Mutating a helical minibinder against ribosome-binding factor A

The starting design is an 84-residue minibinder of four helices, modelled against ribosome-binding factor A from Acidobacteriota. Its third and fourth helices form most of the interface, with the first touching one edge.

Target sequence: MSTRTDRVSDLIKGEISRLLLREVRDPRVGFVTITGATVSPDLKNVRVFVSILGEPQARQDSLNALNSAVGYFKRMLFRNLRLRFAPTVLFRLDESLDRGDRIERVLREIHDGQRAAGDPGEEE

Starting binder: MKKERIRILKKLIKATEKGDEKKAEKTLKKLIKVADEADPNDVNAIQIARNAKKFYSRLRRGEPLASLRKLIILFAALHIYNLQ

This is the structural model for those sequences.
Amino acid sequence: MSTRTDRVSDLIKGEISRLLLREVRDPRVGFVTITGATVSPDLKNVRVFVSILGEPQARQDSLNALNSAVGYFKRMLFRNLRLRFAPTVLFRLDESLDRGDRIERVLREIHDGQRAAGDPGEEE
Amino acid sequence: MKKERIRILKKLIKATEKGDEKKAEKTLKKLIKVADEADPNDVNAIQIARNAKKFYSRLRRGEPLASLRKLIILFAALHIYNLQ
Repeated sequence: MSTRTDRVSDLIKGEISRLLLREVRDPRVGFVTITGATVSPDLKNVRVFVSILGEPQARQDSLNALNSAVGYFKRMLFRNLRLRFAPTVLFRLDESLDRGDRIERVLREIHDGQRAAGDPGEEE
Repeated sequence: MKKERIRILKKLIKATEKGDEKKAEKTLKKLIKVADEADPNDVNAIQIARNAKKFYSRLRRGEPLASLRKLIILFAALHIYNLQ
């Protein structure tokens, strides 16, 4: 069974994803994918890890826009998830060293399969 | 449903690599539909839908596929990995 902090992290990831889709209209917030979240043991501090696609400046602009809105995310997490305390939120870039390798592996598999092409006719 | 999303994402990569702008646009539209029909608590579907809508909107406004090629391929590969 996941710990309390793991369960809260999953809830936070979901809620922030929904808020980004429905409520955030800032044009600086570009191609953002939330890859994870960590919550401190006292449940007062949340770090949200994001992968952002684009050139370095556009990625930094997106990250800055997210972090300028952390008060909004703090209020919505507290309210919508009925947390005991409003957690302080910080967005960080996901800089996993092995993510590039995994993406390249996916692309290789797709290119290898092009000659033997998976049958598109099995689409439901 | 993960299987269908992966299939559509793979088609998007292939169309984008070929420069087939009509097929890439059509595939993005299908991806959005499938992702919007998913469980509203499905975080992967929410994020796929959000990003696919941004790509689709930019193509519809006339941005050429070539200028989005790298971003679309990385987007699709990331979500294929996340779904596996």

On binder helix 3, Val43, Ile46 and Arg50 follow the target helix running from Lys13 to Leu21. Binder Gln47 and Asn51 hydrogen bond to the neighbouring target strand, while Lys54, Phe55 and Arg58 gather around the target's loop residue Phe31. Helix 4 reaches from that loop to the target helix bearing Arg102, Val106 and Leu107.

All structures and binding effects here are computed rather than measured, with a model scoring each interface. Each round mutates the baseline, the best binder so far, and is compared with it.

Round 1. The mutations are glutamate 4 to tyrosine, lysine 11 to serine, asparagine 51 to tyrosine and histidine 79 to glutamine. The first two sites have little or no target contact, but Asn51 hydrogen bonds to target Thr33 and the Val32 backbone, and His79 also rests on Thr33. The set is predicted to diminish binding sharply. The model finds no reliable placement for the binder; crowding by the tyrosine at 51 is one possible cause.

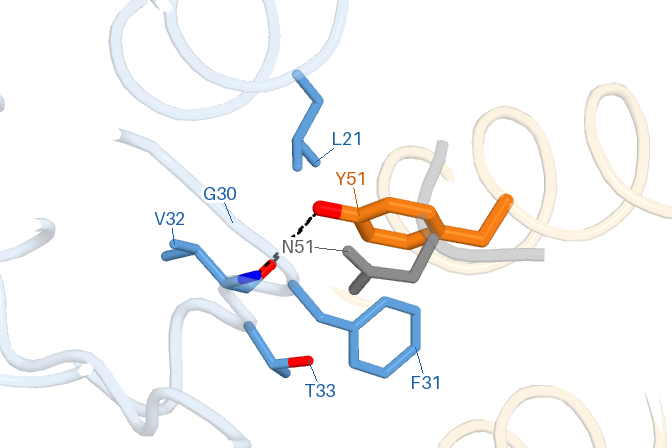
Asparagine 51 to tyrosine, with the old side chain gray, the new one orange, and target residues including Phe31, Val32 and Thr33 blue. Only one of the repeated predictions is pictured each time, with dashes for its possible hydrogen bonds; the description keeps to bonds found in a majority of the models.

Round 2. On helix 3, phenylalanine 55 to aspartate replaces a ring that lies against target Phe31. By the model, this variant is far less likely to bind. No dependable pose emerges, probably because a carboxylate is costly to bury against an aromatic ring.

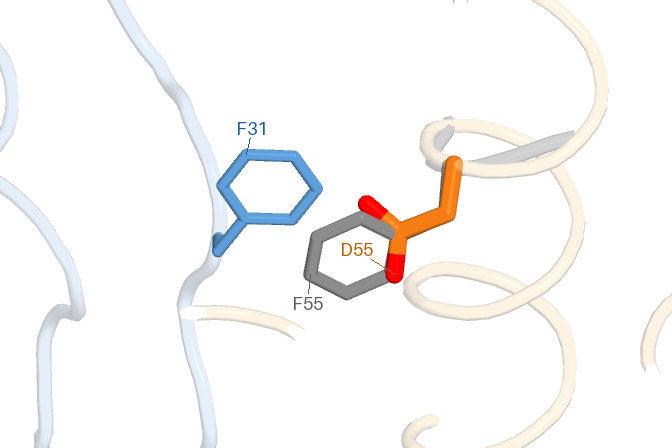
Phenylalanine 55 to aspartate beside target Phe31, with the variant superimposed on the earlier pose.

Round 3. Glutamate 25 to lysine reverses a charge on helix 2, at a site with no lasting target contact. The change is predicted to be tolerated, without gain, and the baseline stands. The lysine does not engage the target either, which presumably explains the indifference.

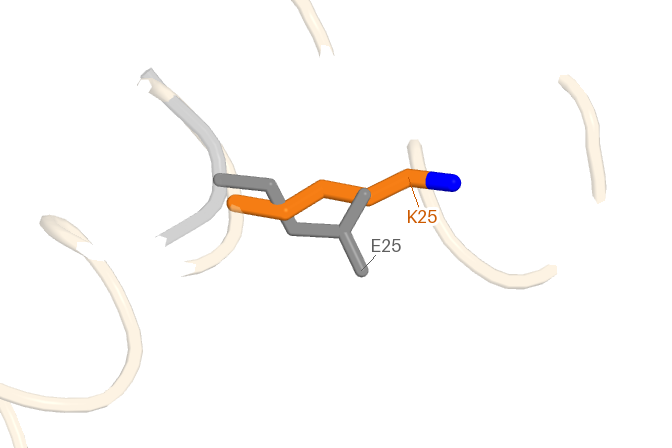
Glutamate 25 to lysine, with no target residue near enough to draw.

Round 4. This round combines arginine 7 to leucine, arginine 50 to lysine, asparagine 51 to isoleucine and lysine 53 to alanine. Arg7 is free and Lys53 grazes target Leu21, whereas Arg50 hydrogen bonds to the target backbone at Val29 and Gly30, next to Asn51's bonds to the strand. The result is far inferior by the score. Lys50 bonds to the backbone of target Leu20 instead, and Ile51 only leans on Phe31. Losing the polar links to both loop and strand probably matters, though their shares cannot be separated.

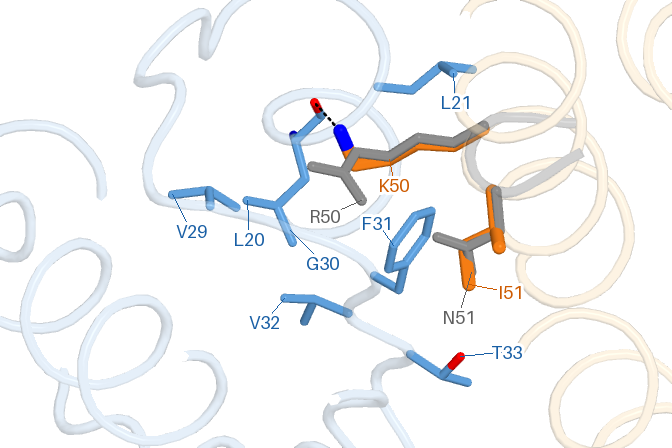
Arginine 50 to lysine and asparagine 51 to isoleucine, with target Leu20, Leu21 and Val29 through Thr33.

Round 5. Glutamate 17 to lysine, asparagine 51 to leucine, phenylalanine 55 to leucine and alanine 77 to lysine arrive together. On the target, the old residues meet His111, the Phe31 to Thr33 stretch, Phe31 and Leu107, respectively. The combination is computed to be strongly unfavorable. Both leucines touch Phe31, but the hydrogen bonds from positions 17 and 51 vanish and neither lysine finds a partner. Any of these losses could contribute.

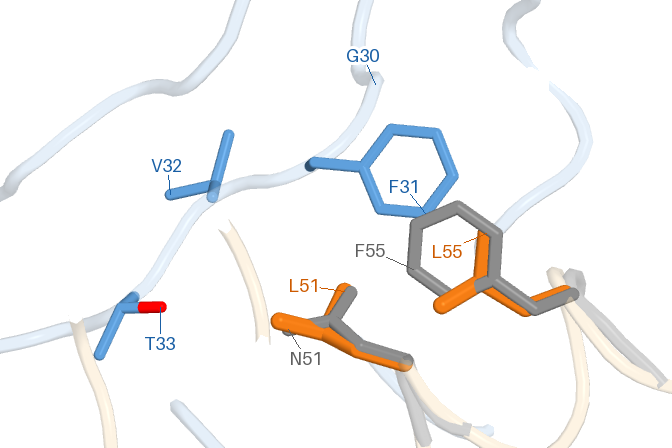
Asparagine 51 to leucine and phenylalanine 55 to leucine near target Gly30 through Thr33, with the old binder superimposed on the new pose.

Round 6. The mutations are lysine 53 to methionine, phenylalanine 55 to leucine, leucine 74 to glycine and asparagine 82 to leucine. Phe55 and Leu74 sit against target Phe31 and Leu53, while Lys53 and Asn82 only brush target Leu21 and Thr33. Together they are predicted to boost binding greatly, and all four enter the baseline. Leu82 now meets target Thr35, Leu55 retains Phe31, and Met53 and Gly74 make only glancing contact. Binder Leu78 and Tyr81 gain target Ser51 and Leu97, although Gln47 and Asn51 lose their bonds to target Ser17 and Val32. Less bulk at 74 and a nonpolar group at 82 may let helix 4 settle closer, but no mutation can be credited alone.

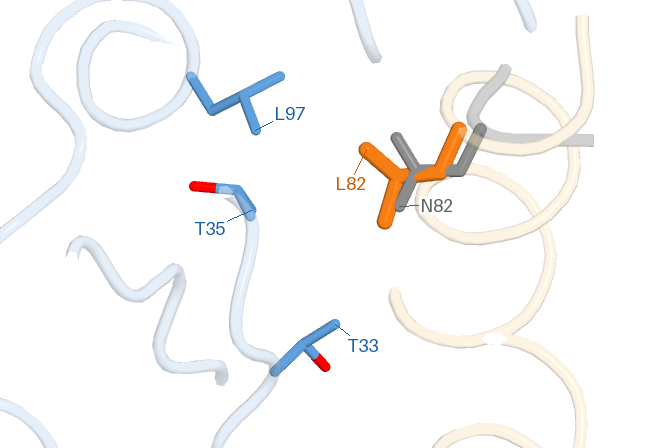
Asparagine 82 to leucine, with target Thr33, Thr35 and Leu97.

Round 7. Valine 43 to leucine enlarges a residue that touches target Lys13 from the start of helix 3. This is predicted to be damaging. Leucine keeps that contact and adds target Ser17, so the contacts do not explain the loss; the compact valine may simply fit better.

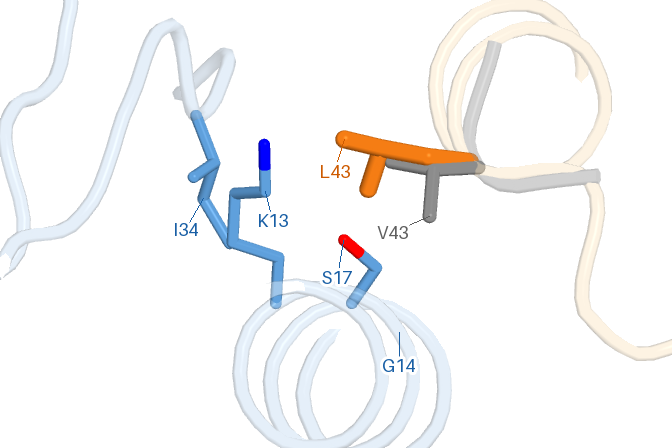
Valine 43 to leucine among target Lys13, Gly14, Ser17 and Ile34.

Round 8. Proline 40 to glutamate accompanies arginine 50 to methionine, asparagine 51 to tyrosine and methionine 53 to lysine. In the baseline, the loop backbone at Pro40 bonds to target Arg18, Arg50 to the target backbone at Leu20 and Gly30, and Asn51 to target Thr33; Met53 skims Leu21. The model rates binding as much less likely. The Arg18 backbone bond survives, and Tyr51 bonds to the target's Val32 backbone instead of Thr33. Met50 keeps only Leu21, and binder Lys54 leaves target Gly30 and Phe31, suggesting a looser hold on that loop.

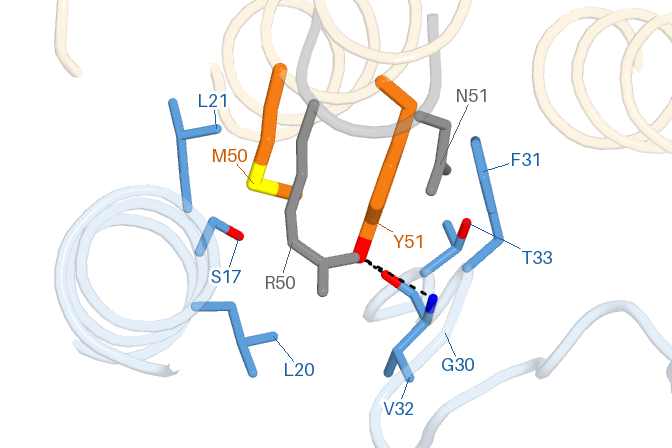
Arginine 50 to methionine and asparagine 51 to tyrosine, with target Leu20, Leu21 and Gly30 through Thr33.

Round 9. Lysine 54 to methionine removes the charge from a side chain lying across target Gly30 and Phe31. Predicted binding is essentially unchanged, so lysine stays. Methionine covers the same residues, which suggests that the nonpolar length of the side chain makes this contact.

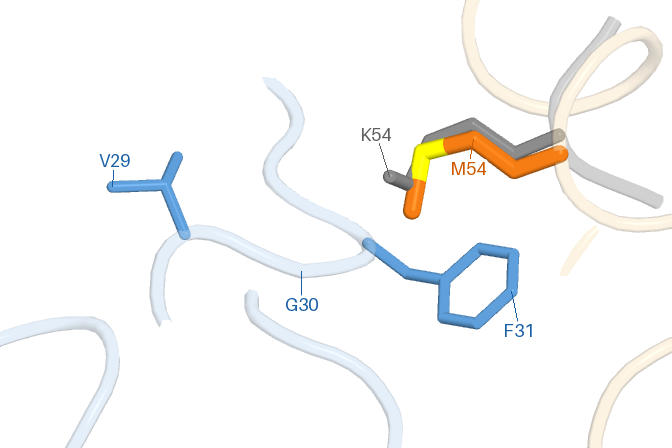
Lysine 54 to methionine beside target Val29, Gly30 and Phe31.

Round 10. On helix 4, tyrosine 81 to aspartate replaces a ring that contacts target Leu97, Ile103 and Val106 and hydrogen bonds to Arg102. The swap is computed to be neutral and is not kept. Aspartate forms salt bridges with target Arg99 and Arg102, so charge pairing plausibly makes up for the lost packing. Unlike the aspartate at 55, this one has basic partners.

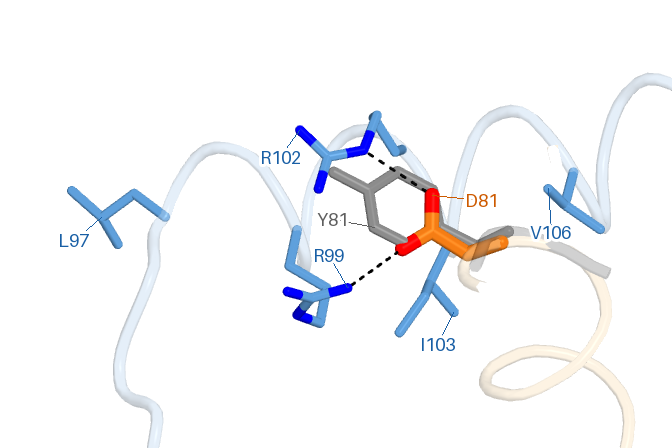
Tyrosine 81 to aspartate, with target Leu97, Arg99, Arg102, Ile103 and Val106.

Round 11. Asparagine 51 to glycine deletes the side chain that rests on target Phe31 and bonds to Thr33. The variant is inferior by the score. Glycine hardly reaches Phe31, and new bonds from binder Gln47 and Arg50 to target Ser17 and Val32 do not compensate. This isolates position 51, where the amide probably suits the polar strand; glycine may also loosen the helix.

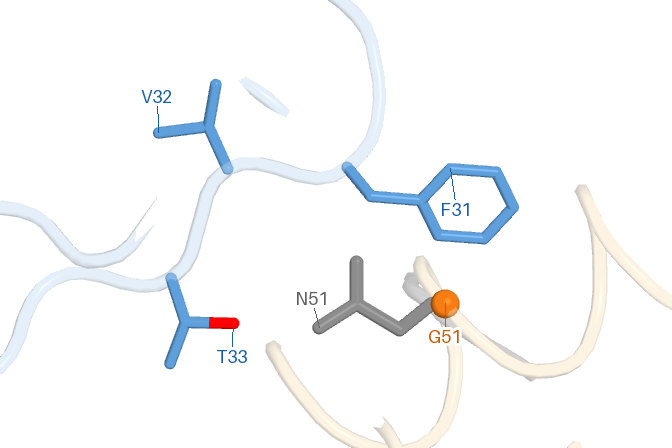
Asparagine 51 to glycine opposite target Phe31, Val32 and Thr33.

Round 12. Isoleucine 46 to methionine alters the helix 3 residue nestled against target Ser17, Arg18 and Leu21. It is predicted to be tolerated, leaving the baseline as it is. Methionine touches the same residues, so this patch apparently accepts either hydrophobic shape.

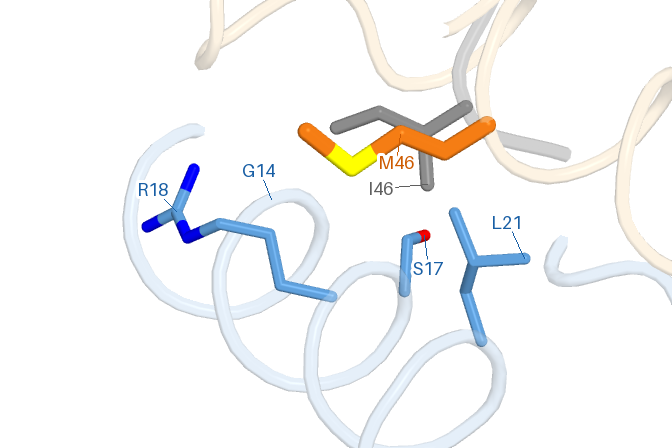
Isoleucine 46 to methionine, with target Gly14, Ser17, Arg18 and Leu21.

Round 13. Glutamine 47 to methionine replaces an amide that lies on target Thr33 and Ile34 and bonds to the Ile34 backbone. The mutation is predicted to be advantageous and joins the baseline. Methionine gives up that bond but adds target Ser17 and Leu20, while binder Asn51 regains its bond to the Val32 backbone. A long, flexible nonpolar chain seems to fill the groove between the target's helix and strand better.

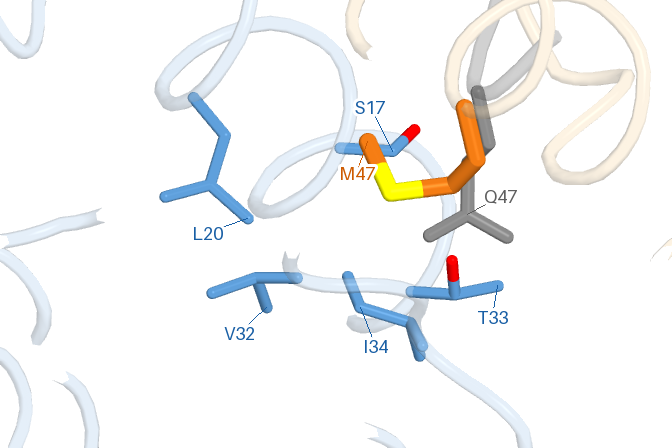
Glutamine 47 to methionine among target Ser17, Leu20, Val32, Thr33 and Ile34.

Round 14. The mutations are arginine 7 to lysine, asparagine 44 to aspartate, methionine 47 to asparagine and leucine 55 to phenylalanine. Arg7 by now pairs with target Glu124, Asn44 is free, Met47 spans the groove and Leu55 touches target Phe31. The set is computed to be unfavorable. The salt bridge goes, and Asn47 bonds to the target's Ile34 backbone but misses Ser17 and Leu20. Phe55 keeps Phe31, while binder Leu78 loses target Ser51. An underfilled groove is a likely contributor.

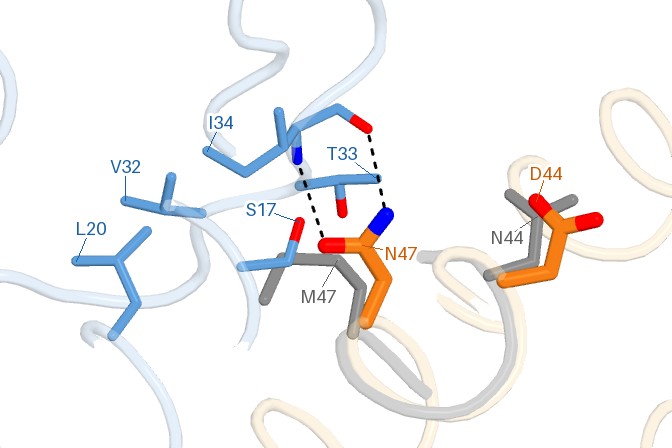
Methionine 47 to asparagine and asparagine 44 to aspartate, with target Ser17, Leu20 and Val32 through Ile34.

Round 15. Arginine 7 to lysine returns with glutamate 17 to lysine, isoleucine 46 to methionine and asparagine 51 to leucine. The old residues engage the target at Glu124, His111, the patch around Arg18 and the Val32 and Thr33 strand, respectively. These mutations are predicted to be severely damaging. Both helix 1 contacts disappear, Met46 keeps its patch, and Leu51 touches target Phe31 and Val32 without hydrogen bonding. Since Met46 alone is neutral in round 12, the lost polar contacts are the likelier cause.

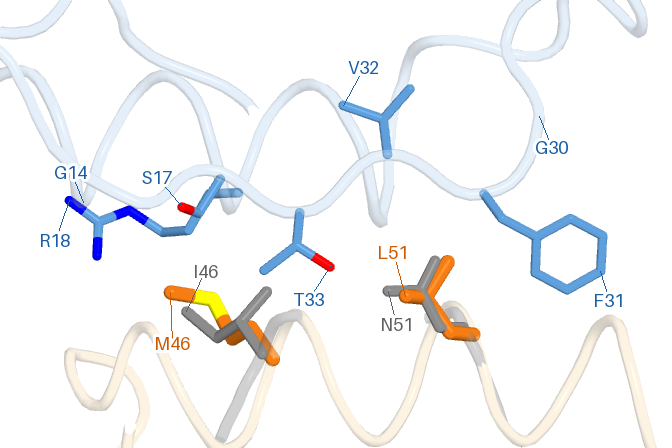
Asparagine 51 to leucine and isoleucine 46 to methionine, with target Ser17, Arg18 and Gly30 through Thr33.

Round 16. Lysine 14 to isoleucine, glutamate 37 to serine, serine 57 to glycine and alanine 66 to proline alter all four helices. Only Lys14 approaches the target, brushing Gln114 and Asp119. The score is about level, and none is carried forward. Ile14 settles against Gln114 and the others stay clear, so these sites appear peripheral.

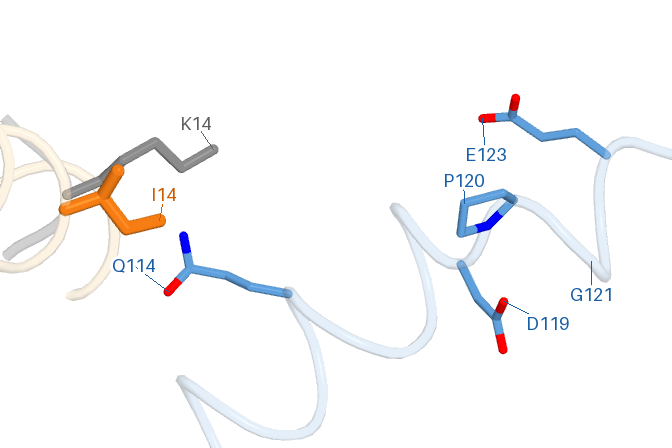
Lysine 14 to isoleucine, with target Gln114, Asp119 and Pro120.

Round 17. Lysine 3 to glutamate and arginine 5 to methionine, both off the interface, join methionine 47 to asparagine in the groove and leucine 55 to phenylalanine beside target Phe31. The variant is markedly inferior by the score. Asn47 holds only target Thr33 and the Ile34 backbone, Phe55 still meets Phe31, and binder Leu78 again loses target Ser51. The overlap with round 14 casts suspicion on the shared pair, though the contacts do not clearly explain the larger drop.

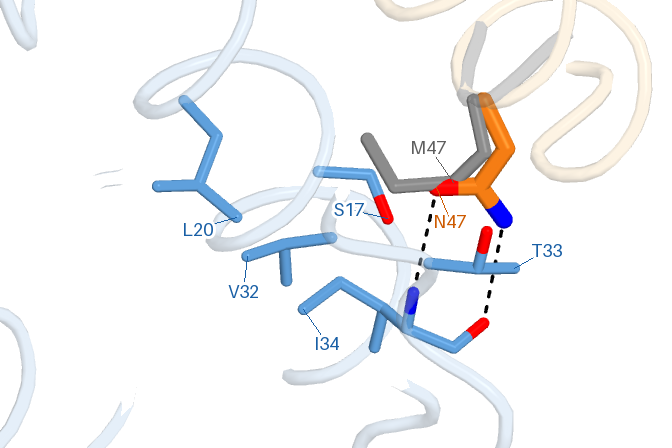
Methionine 47 to asparagine near target Ser17, Leu20, Thr33 and Ile34.

Round 18. The mutations are valine 43 to leucine, asparagine 51 to glutamine, leucine 71 to serine and tyrosine 81 to arginine. Val43 touches target Lys13, Asn51 bonds to the strand, Leu71 covers target Phe31 and Leu53, and Tyr81 lies against target Arg102. The combination is predicted to diminish binding heavily. With no trustworthy pose, reasons are tentative: Leu43 is already unfavorable alone, glutamine may overreach, serine removes hydrophobic surface, and arginine would face a basic patch.

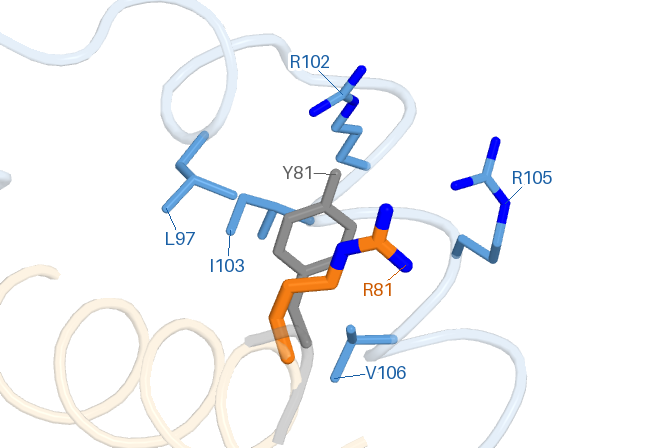
Tyrosine 81 to arginine, with target Leu97, Arg102, Ile103, Arg105 and Val106.

The best design overall comes from round 13 and carries Met47 together with Met53, Leu55, Gly74 and Leu82 from round 6. It is far superior to the start by the score, and its interface is confidently predicted.

Final binder: MKKERIRILKKLIKATEKGDEKKAEKTLKKLIKVADEADPNDVNAIMIARNAMKLYSRLRRGEPLASLRKLIIGFAALHIYLLQ

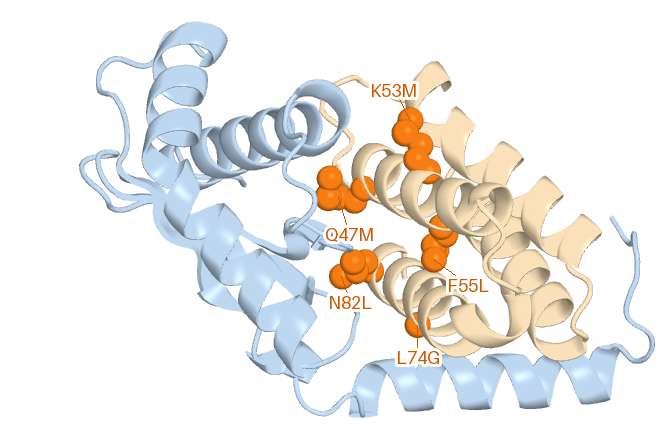
The final complex, with the target pale blue, the binder pale orange and side chains that differ from the start as orange spheres.

The predictions favor a binder whose helix 3 combines nonpolar packing with well-placed hydrogen bonds. Position 47 prefers methionine, long enough to reach from target Ile34 to Leu20. Position 51 favors asparagine facing target Val32 and Thr33: every variant replacing it fares worse, although only glycine is tested alone. Arg50 against the target's loop backbone and Glu17 against target His111 also look worth keeping, on the evidence of combined mutations.

Around these, the model favors a hydrophobic residue at 55 against target Phe31, a compact valine at 43, and a closely seated helix 4, with Gly74 and Leu82 supported only as part of their group. It allows methionine at 46 or 54, and either tyrosine or aspartate at 81 beside the target's arginines. It argues against aspartate at 55, leucine at 43 and, less directly, a short polar residue at 47 or bulky and nonpolar replacements at 51. Mutations confined to the periphery bring no predicted gain.